# Side-chain replacements in a minibinder against a Flavobacteriaceae sigma factor

The target is an RNA polymerase sigma factor from Flavobacteriaceae, possibly one domain of it: MLQKKLKDGDSKALEEIYNLYFSKVYAVAIKFVKNESVALDLVQDSFLKIWKNRSSINLELPLDQQLYVITKNVVFDHFRKKVNEEKLLREYKLHQEQARNPTTSSENDQLKKLNGLLEQLPKRQQEIFKLIKFQGYTYNEVASKLGISKHTVSSHFSTAMKFLKKNSRLFSFFFPIL

The starting minibinder has 77 residues: NKKLIEELEIILSYLKEQKAIFIMFFMILPEPTSNEQPEPWKGFIPTEADKEFDKMLEKFEKAIKTVEKAIEELEKQ

A model of the two together, with the target as the first chain:
Amino acid sequence: MLQKKLKDGDSKALEEIYNLYFSKVYAVAIKFVKNESVALDLVQDSFLKIWKNRSSINLELPLDQQLYVITKNVVFDHFRKKVNEEKLLREYKLHQEQARNPTTSSENDQLKKLNGLLEQLPKRQQEIFKLIKFQGYTYNEVASKLGISKHTVSSHFSTAMKFLKKNSRLFSFFFPIL
Amino acid sequence: NKKLIEELEIILSYLKEQKAIFIMFFMILPEPTSNEQPEPWKGFIPTEADKEFDKMLEKFEKAIKTVEKAIEELEKQ
């Protein structure tokens, strides 16, 4: 009922959802930013994003799963923006005396390298990873959607996460060479 | 001291970037404990991985604050 009202543009439904889920959304944000003011901004961004994308709400999934995914994406995007901001700041400082266009540093940023790792997964594993991690589906829901067993979903997801975990250690995640 | 401040500002920017990248990679890592479906909101209970994450964040914050203080001291001169 509340999901349907939100999807249909009822702003009172958004207010009720905010009151029900504020503490959970805040707990996700504060875990990563460790700053109350920034966490509150990310909470507001999360609820603004669910409102802006309300036509895309999946009525067949629990709302809390969809809010969780939106919240994690808002927090992730926050840090992606910070990475880009710091890169641009350094490029400006390094080149200001010689006033040329900065080197196209966006071509090799850490986010593109992460996305490249995701693309190296077998297509089935990419699909399962995205459904679970980015879209909030459960193993059973993915199994039904793809017409495969729950155990096959679990096996593919575990293999995908093992690959990403192994290669994030080999990727200069903590100590880029430059 | 102007050149030294500029060098420290570059180091500071690099530290802030690396901290953000570290957080992003931690966010995509799975909970190590289960073949069960991911549970929304479960990350509120500290695990050993959460404790190690917090320790690394503290190291980043300490390094950032140290560089910030050094810049402040030099700007007074």

The site is largely helical, with hydrophobic patches bordered by charges. The binder's first helix runs past target Arg90 and Glu86, across Phe79, Phe76 and Phe32, and on to Leu114 and Met161. The following loop sets binder Trp41 against target Val25, Val28 and Tyr68, while aspartates on the second helix pair with target Lys31 and Lys34.

All structures and binding effects here are computed, not measured.

## Ala20Asp, Met24Gln and Trp41Arg

With Ala20Asp, Met24Gln and Trp41Arg, the design ranks far worse than the start, which remains the running best. The original side chains cover hydrophobic surface: Ala20 and Met24 around target Phe79, and Trp41 around target Val28 and Tyr68. Burying polar groups there is probably costly, but the variant has no reliable pose, and blame cannot be assigned individually.

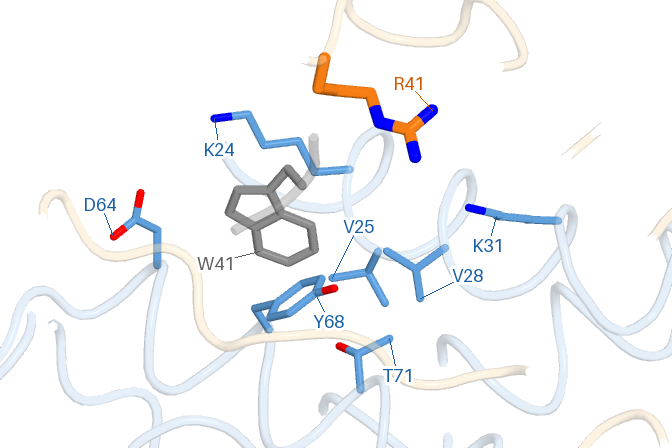
Trp41Arg laid onto the earlier pose, with the old side chain gray, the new one orange and target residues, including Val28, Asp64 and Tyr68, blue. In every panel, a dashed line is a polar contact in that particular model; a bond that most other predictions lack is treated as absent in the text.

## Phe22Trp, Pro40Tyr and Phe44Gln

Together, Phe22Trp, Pro40Tyr and Phe44Gln are predicted to be neutral, and none is kept. Binder position 22 trades target Phe174 for Phe175, and Tyr40 retains the proline's contacts with target Gln65 and Tyr68. Gln44 lets go of target Ala27 and Val28, a loss that seems either cheap or offset.

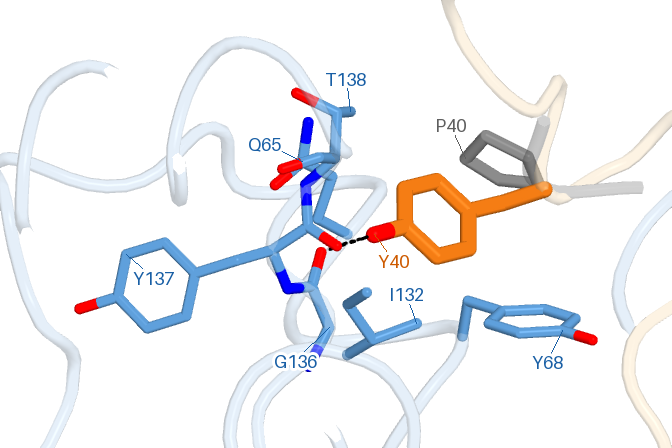
Pro40Tyr beside target Gln65 and Tyr68.

## Leu29Phe

The modelled interaction gets stronger with Leu29Phe, making this the running best. Near the end of the first helix, the leucine lies against target Lys165, whereas the ring reaches target Leu114, Met161, Leu164 and Phe171. Filling this hydrophobic pocket apparently outweighs the contacts lost by binder Ile28 and Pro30.

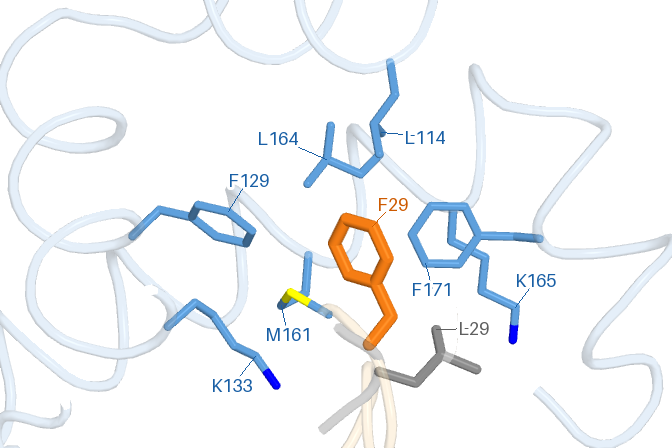
Leu29Phe among target Leu114, Met161, Leu164 and Phe171.

## Pro40Lys

Pro40Lys has a strongly negative predicted effect and is dropped. The loop proline rests on target Gln65 and Tyr68; the lysine finds no lasting partner, and the binder shifts. Since tyrosine appears tolerated here, lost packing or added positive charge is a likelier cause than a strict need for proline.

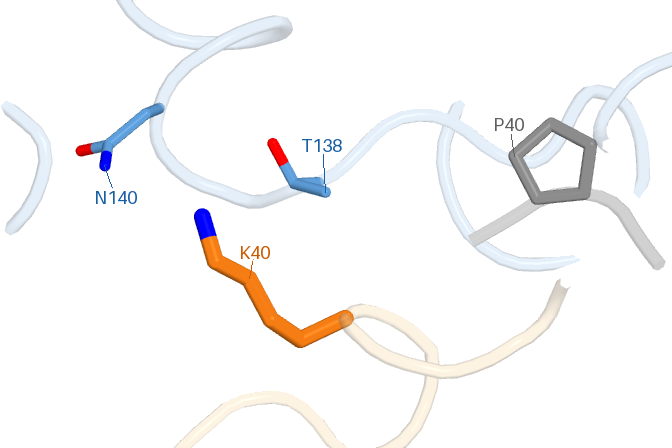
Pro40Lys near target Thr138 and Asn140, with the old binder laid onto the new pose.

## Phe22Thr, Phe26Met and Phe29Tyr

The design carrying Phe22Thr, Phe26Met and Phe29Tyr is expected to be a weaker binder, so the running best stands. Thr22 keeps target Phe174 but loses Phe175, and Met26 still meets target Phe32. Tyr29 gains a backbone hydrogen bond to target Lys133 but leaves Leu114, Leu164 and Phe171. Its hydroxyl may suit that pocket poorly, though the replacement is not tested alone.

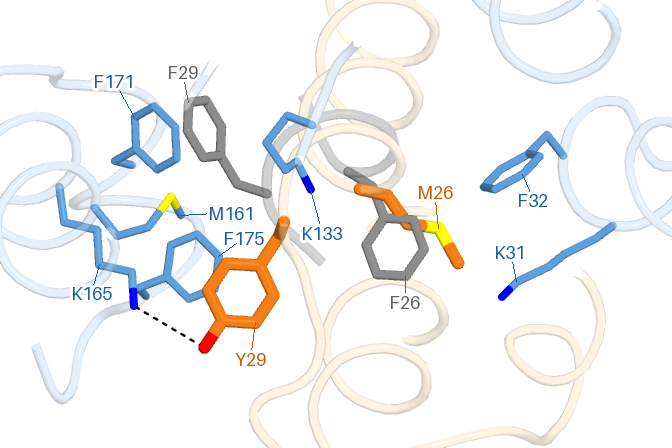
Phe29Tyr and Phe26Met with target Phe32, Lys133, Met161 and Lys165.

## Glu6Lys, Glu17Phe and Glu36His

Combining Glu6Lys, Glu17Phe and Glu36His makes the modelled interaction much weaker, and all are discarded. Lys6 removes a like-charge approach to target Glu97, and His36 gives up only a glancing contact with target Tyr139. Phe17 still touches target Val83 but cannot make the glutamate's salt bridge to Arg90, plausibly the main cost.

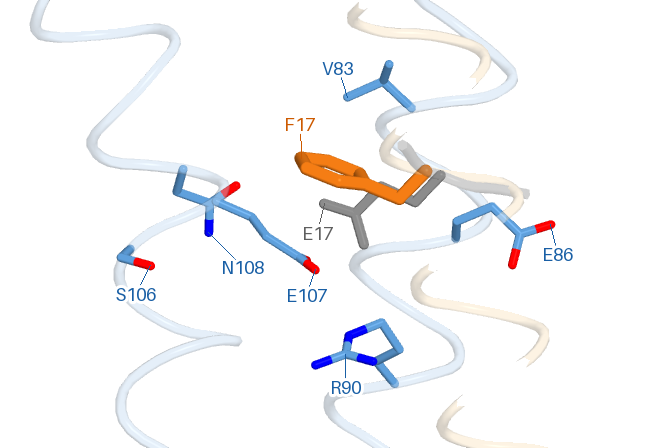
Glu17Phe near target Val83, Arg90 and Glu107.

## Lys42Trp

Lys42Trp leaves the ranking about the same, and the running best is unchanged. The lysine has no steady partner, while the tryptophan spreads over target Lys24, Val25, Val28, Asp64 and Tyr68. Binder Trp41 already uses this patch in the running best, and binder Ile21, Gln37 and Pro40 lose contacts, so packing may simply be redistributed.

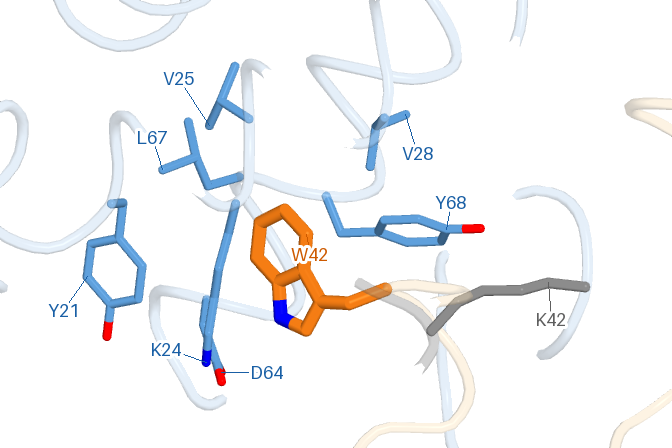
Lys42Trp against target Val25, Val28, Asp64 and Tyr68.

## Phe29Leu, Pro30Tyr and Lys42Trp

As a set, Phe29Leu, Pro30Tyr and Lys42Trp are predicted to be beneficial, and all enter the running best. The restored Leu29 keeps only target Leu164, but Tyr30 lies against target Lys165 and Phe171, where the proline merely grazes Lys133. Trp42 again covers the patch around target Val28, and the pose shifts. Tyr30 may take over part of the role of binder Phe29, although its contribution is not isolated.

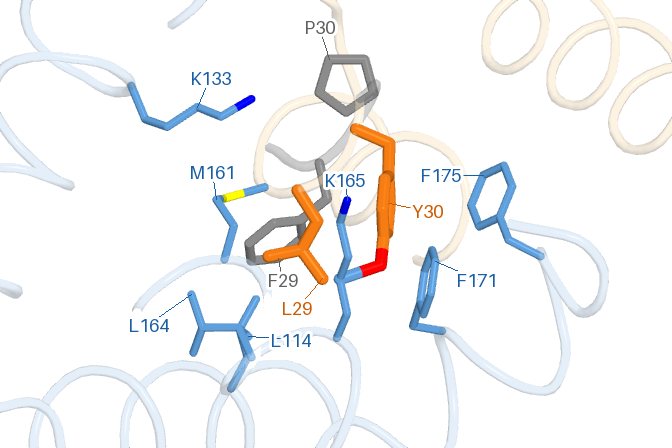
Phe29Leu and Pro30Tyr with target Leu164, Lys165 and Phe171.

## Ile10Leu, Met27Phe and Tyr30Arg

The predicted effect of Ile10Leu, Met27Phe and Tyr30Arg is negative, and they are set aside. Leu10 settles against target Arg90 and Lys93, and Phe27 keeps the methionine's partners. Arg30 makes a backbone hydrogen bond to target Lys133 but abandons Lys165 and Phe171; a cation may be unwelcome among these lysines. Binder Asp50 also loses its salt bridge.

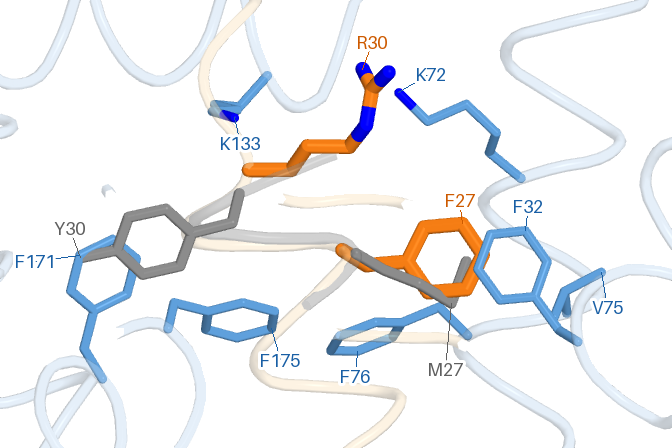
Met27Phe and Tyr30Arg with target Phe32, Phe76, Lys133 and Phe171.

## Ala20Ile, Phe22Tyr and Met27Val

Ala20Ile, Phe22Tyr and Met27Val give a design that ranks far worse and goes no further. Ile20 adds target Lys82 and Val83 to the alanine's contact with Phe79, Tyr22 leaves target Phe175, and the shorter Val27 no longer reaches target Val75 or Phe76. The binder moves, perhaps reflecting crowding at position 20 and underfilling at 27.

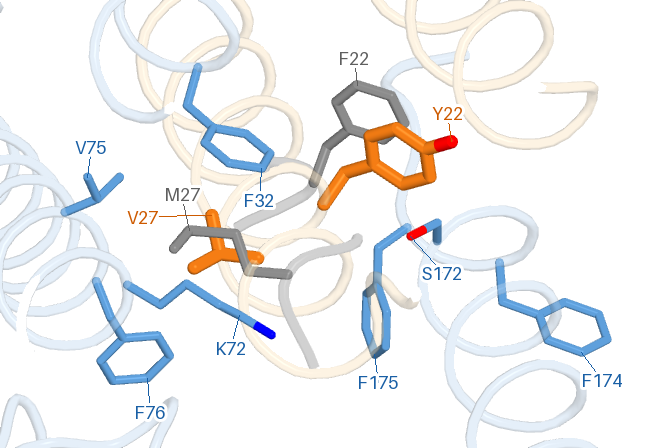
Met27Val and Phe22Tyr with target Val75, Phe76, Ser172 and Phe175.

## Phe25Ile, Glu31Met and Asp54Glu

A stronger binder is expected from Phe25Ile, Glu31Met and Asp54Glu, and this becomes the running best. Ile25 keeps target Gln110, Leu111 and Leu114 and adds Leu170. In the loop, Met31 exchanges a salt bridge to target Lys72 and a hydrogen bond to Tyr68 for packing against both and Phe32. On the second helix, the longer Glu54 pairs with target Lys31 as well as Lys34. Any of these could contribute.

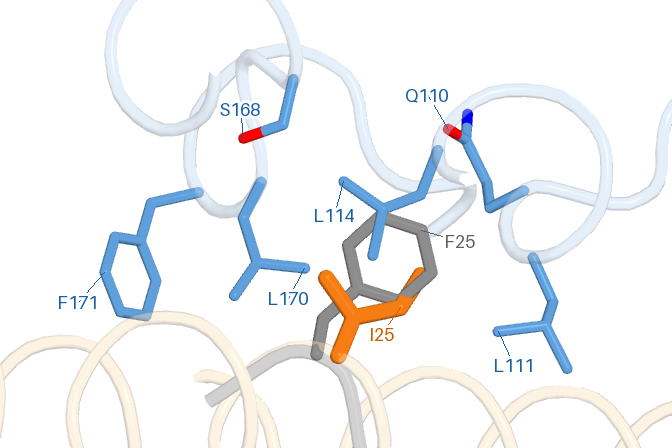
Phe25Ile among target Gln110, Leu111, Leu114 and Leu170.

## Glu17Gln, Asn35Asp and Glu52Gln

The modelled interaction is essentially unchanged by Glu17Gln, Asn35Asp and Glu52Gln, which are not carried forward. Gln17 holds target Arg90 through a hydrogen bond, suggesting that a polar group with enough reach can stand in for the salt bridge. Asp35 stays on target Thr138 and Tyr139, and Gln52 on target Phe171.

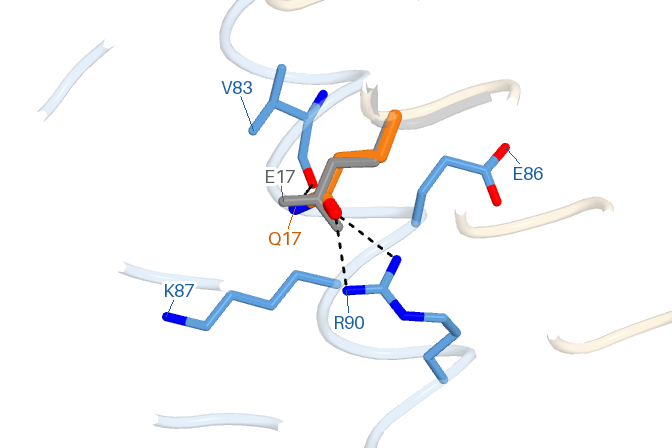
Glu17Gln beside target Val83, Glu86, Lys87 and Arg90.

## Glu17Asp, Pro32Ser and Asp50Ile

Glu17Asp, Pro32Ser and Asp50Ile are predicted to be strongly deleterious together and are dropped. Asp17 keeps the salt bridge to target Arg90 but loses packing against Glu86 and Lys87. Ser32 retains the backbone hydrogen bond to target Tyr68 without the proline's packing, and Ile50 forfeits the salt bridge to target Lys31. These losses may add up.

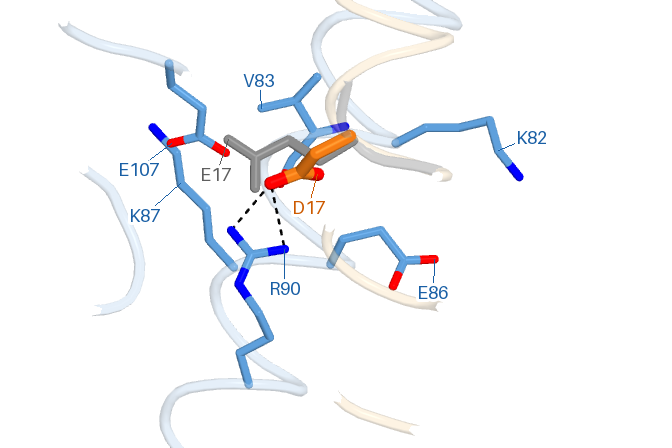
Glu17Asp near target Val83, Arg90 and Glu107.

## Ile23Phe, Leu29Tyr and Tyr30Glu

With Ile23Phe, Leu29Tyr and Tyr30Glu, the modelled interaction gets far weaker, leaving the running best in place. Phe23 loses target Phe32, and Tyr29 only brushes the leucine's partners, target Leu164 and Lys165. Glu30 forms a salt bridge with that lysine but gives up target Leu170 and Phe171, probably a poor exchange.

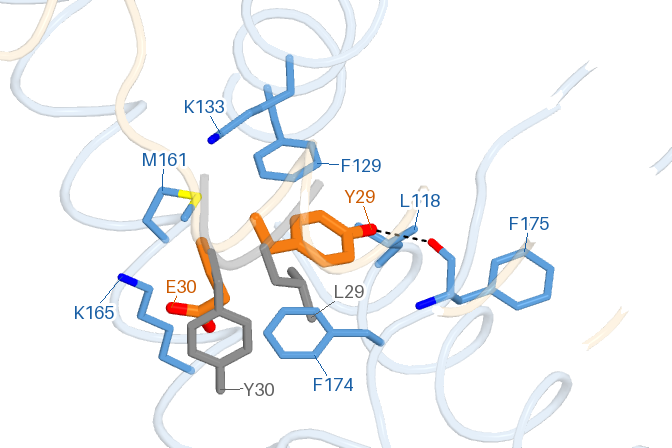
Leu29Tyr and Tyr30Glu with target Lys133, Met161 and Lys165.

## Ile23Met

Ile23Met has a neutral predicted effect and is not adopted. The methionine keeps target Phe79 and releases Phe32, which suggests that this particular contact is dispensable.

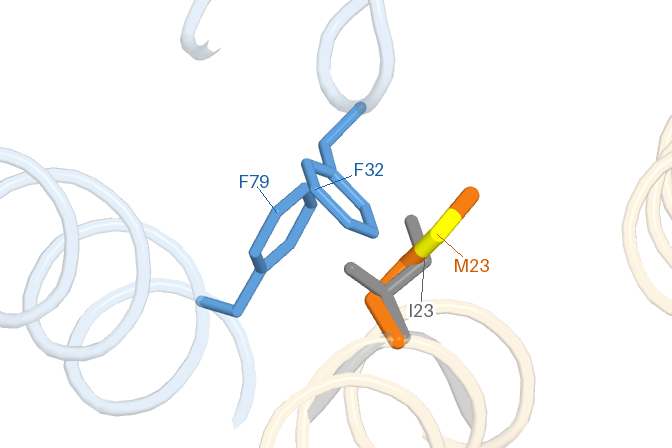
Ile23Met with target Phe32 and Phe79.

## The final design

The best design overall ranks far better than the start and has a confidently predicted interface. It carries Phe25Ile, Pro30Tyr, Glu31Met, Lys42Trp and Asp54Glu, with position 29 back to leucine.

Its sequence is: NKKLIEELEIILSYLKEQKAIFIMIFMILYMPTSNEQPEPWWGFIPTEADKEFEKMLEKFEKAIKTVEKAIEELEKQ

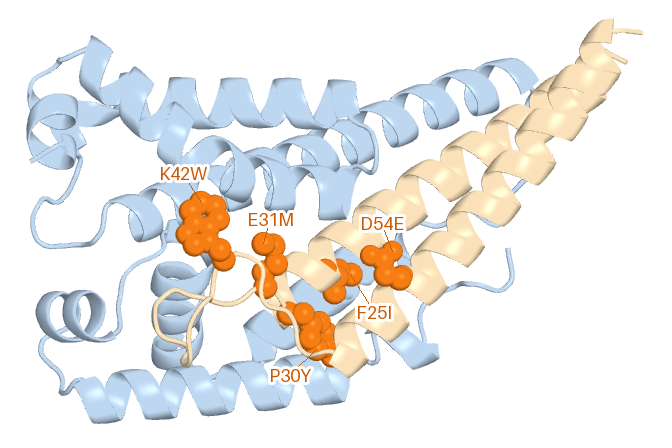
The final complex, with the target pale blue, the binder pale orange and side chains that differ from the start as orange spheres.

## What the target wants

The predictions favor a hydrophobic face on the binder's first helix: small Ala20 and long Met24 and Met27 over target Phe76 and Phe79, with Ile25 by target Leu114. An aromatic ring reaching target Phe171, from either binder Phe29 or Tyr30, accompanies better rankings. In the loop they favor proline or tyrosine at 40 and a tryptophan over target Val28 and Tyr68, with binder Met31 packing nearby. At the rim they favor glutamate or glutamine at 17 for target Arg90, and acids at 50 and 54 for target Lys31 and Lys34.

The clearest thing to avoid is lysine at binder position 40. On evidence from combined replacements only, the predictions also disfavor polar groups at 20, 24 and 41, tyrosine at 29, either charge at 30, valine at 27, and phenylalanine or aspartate at 17.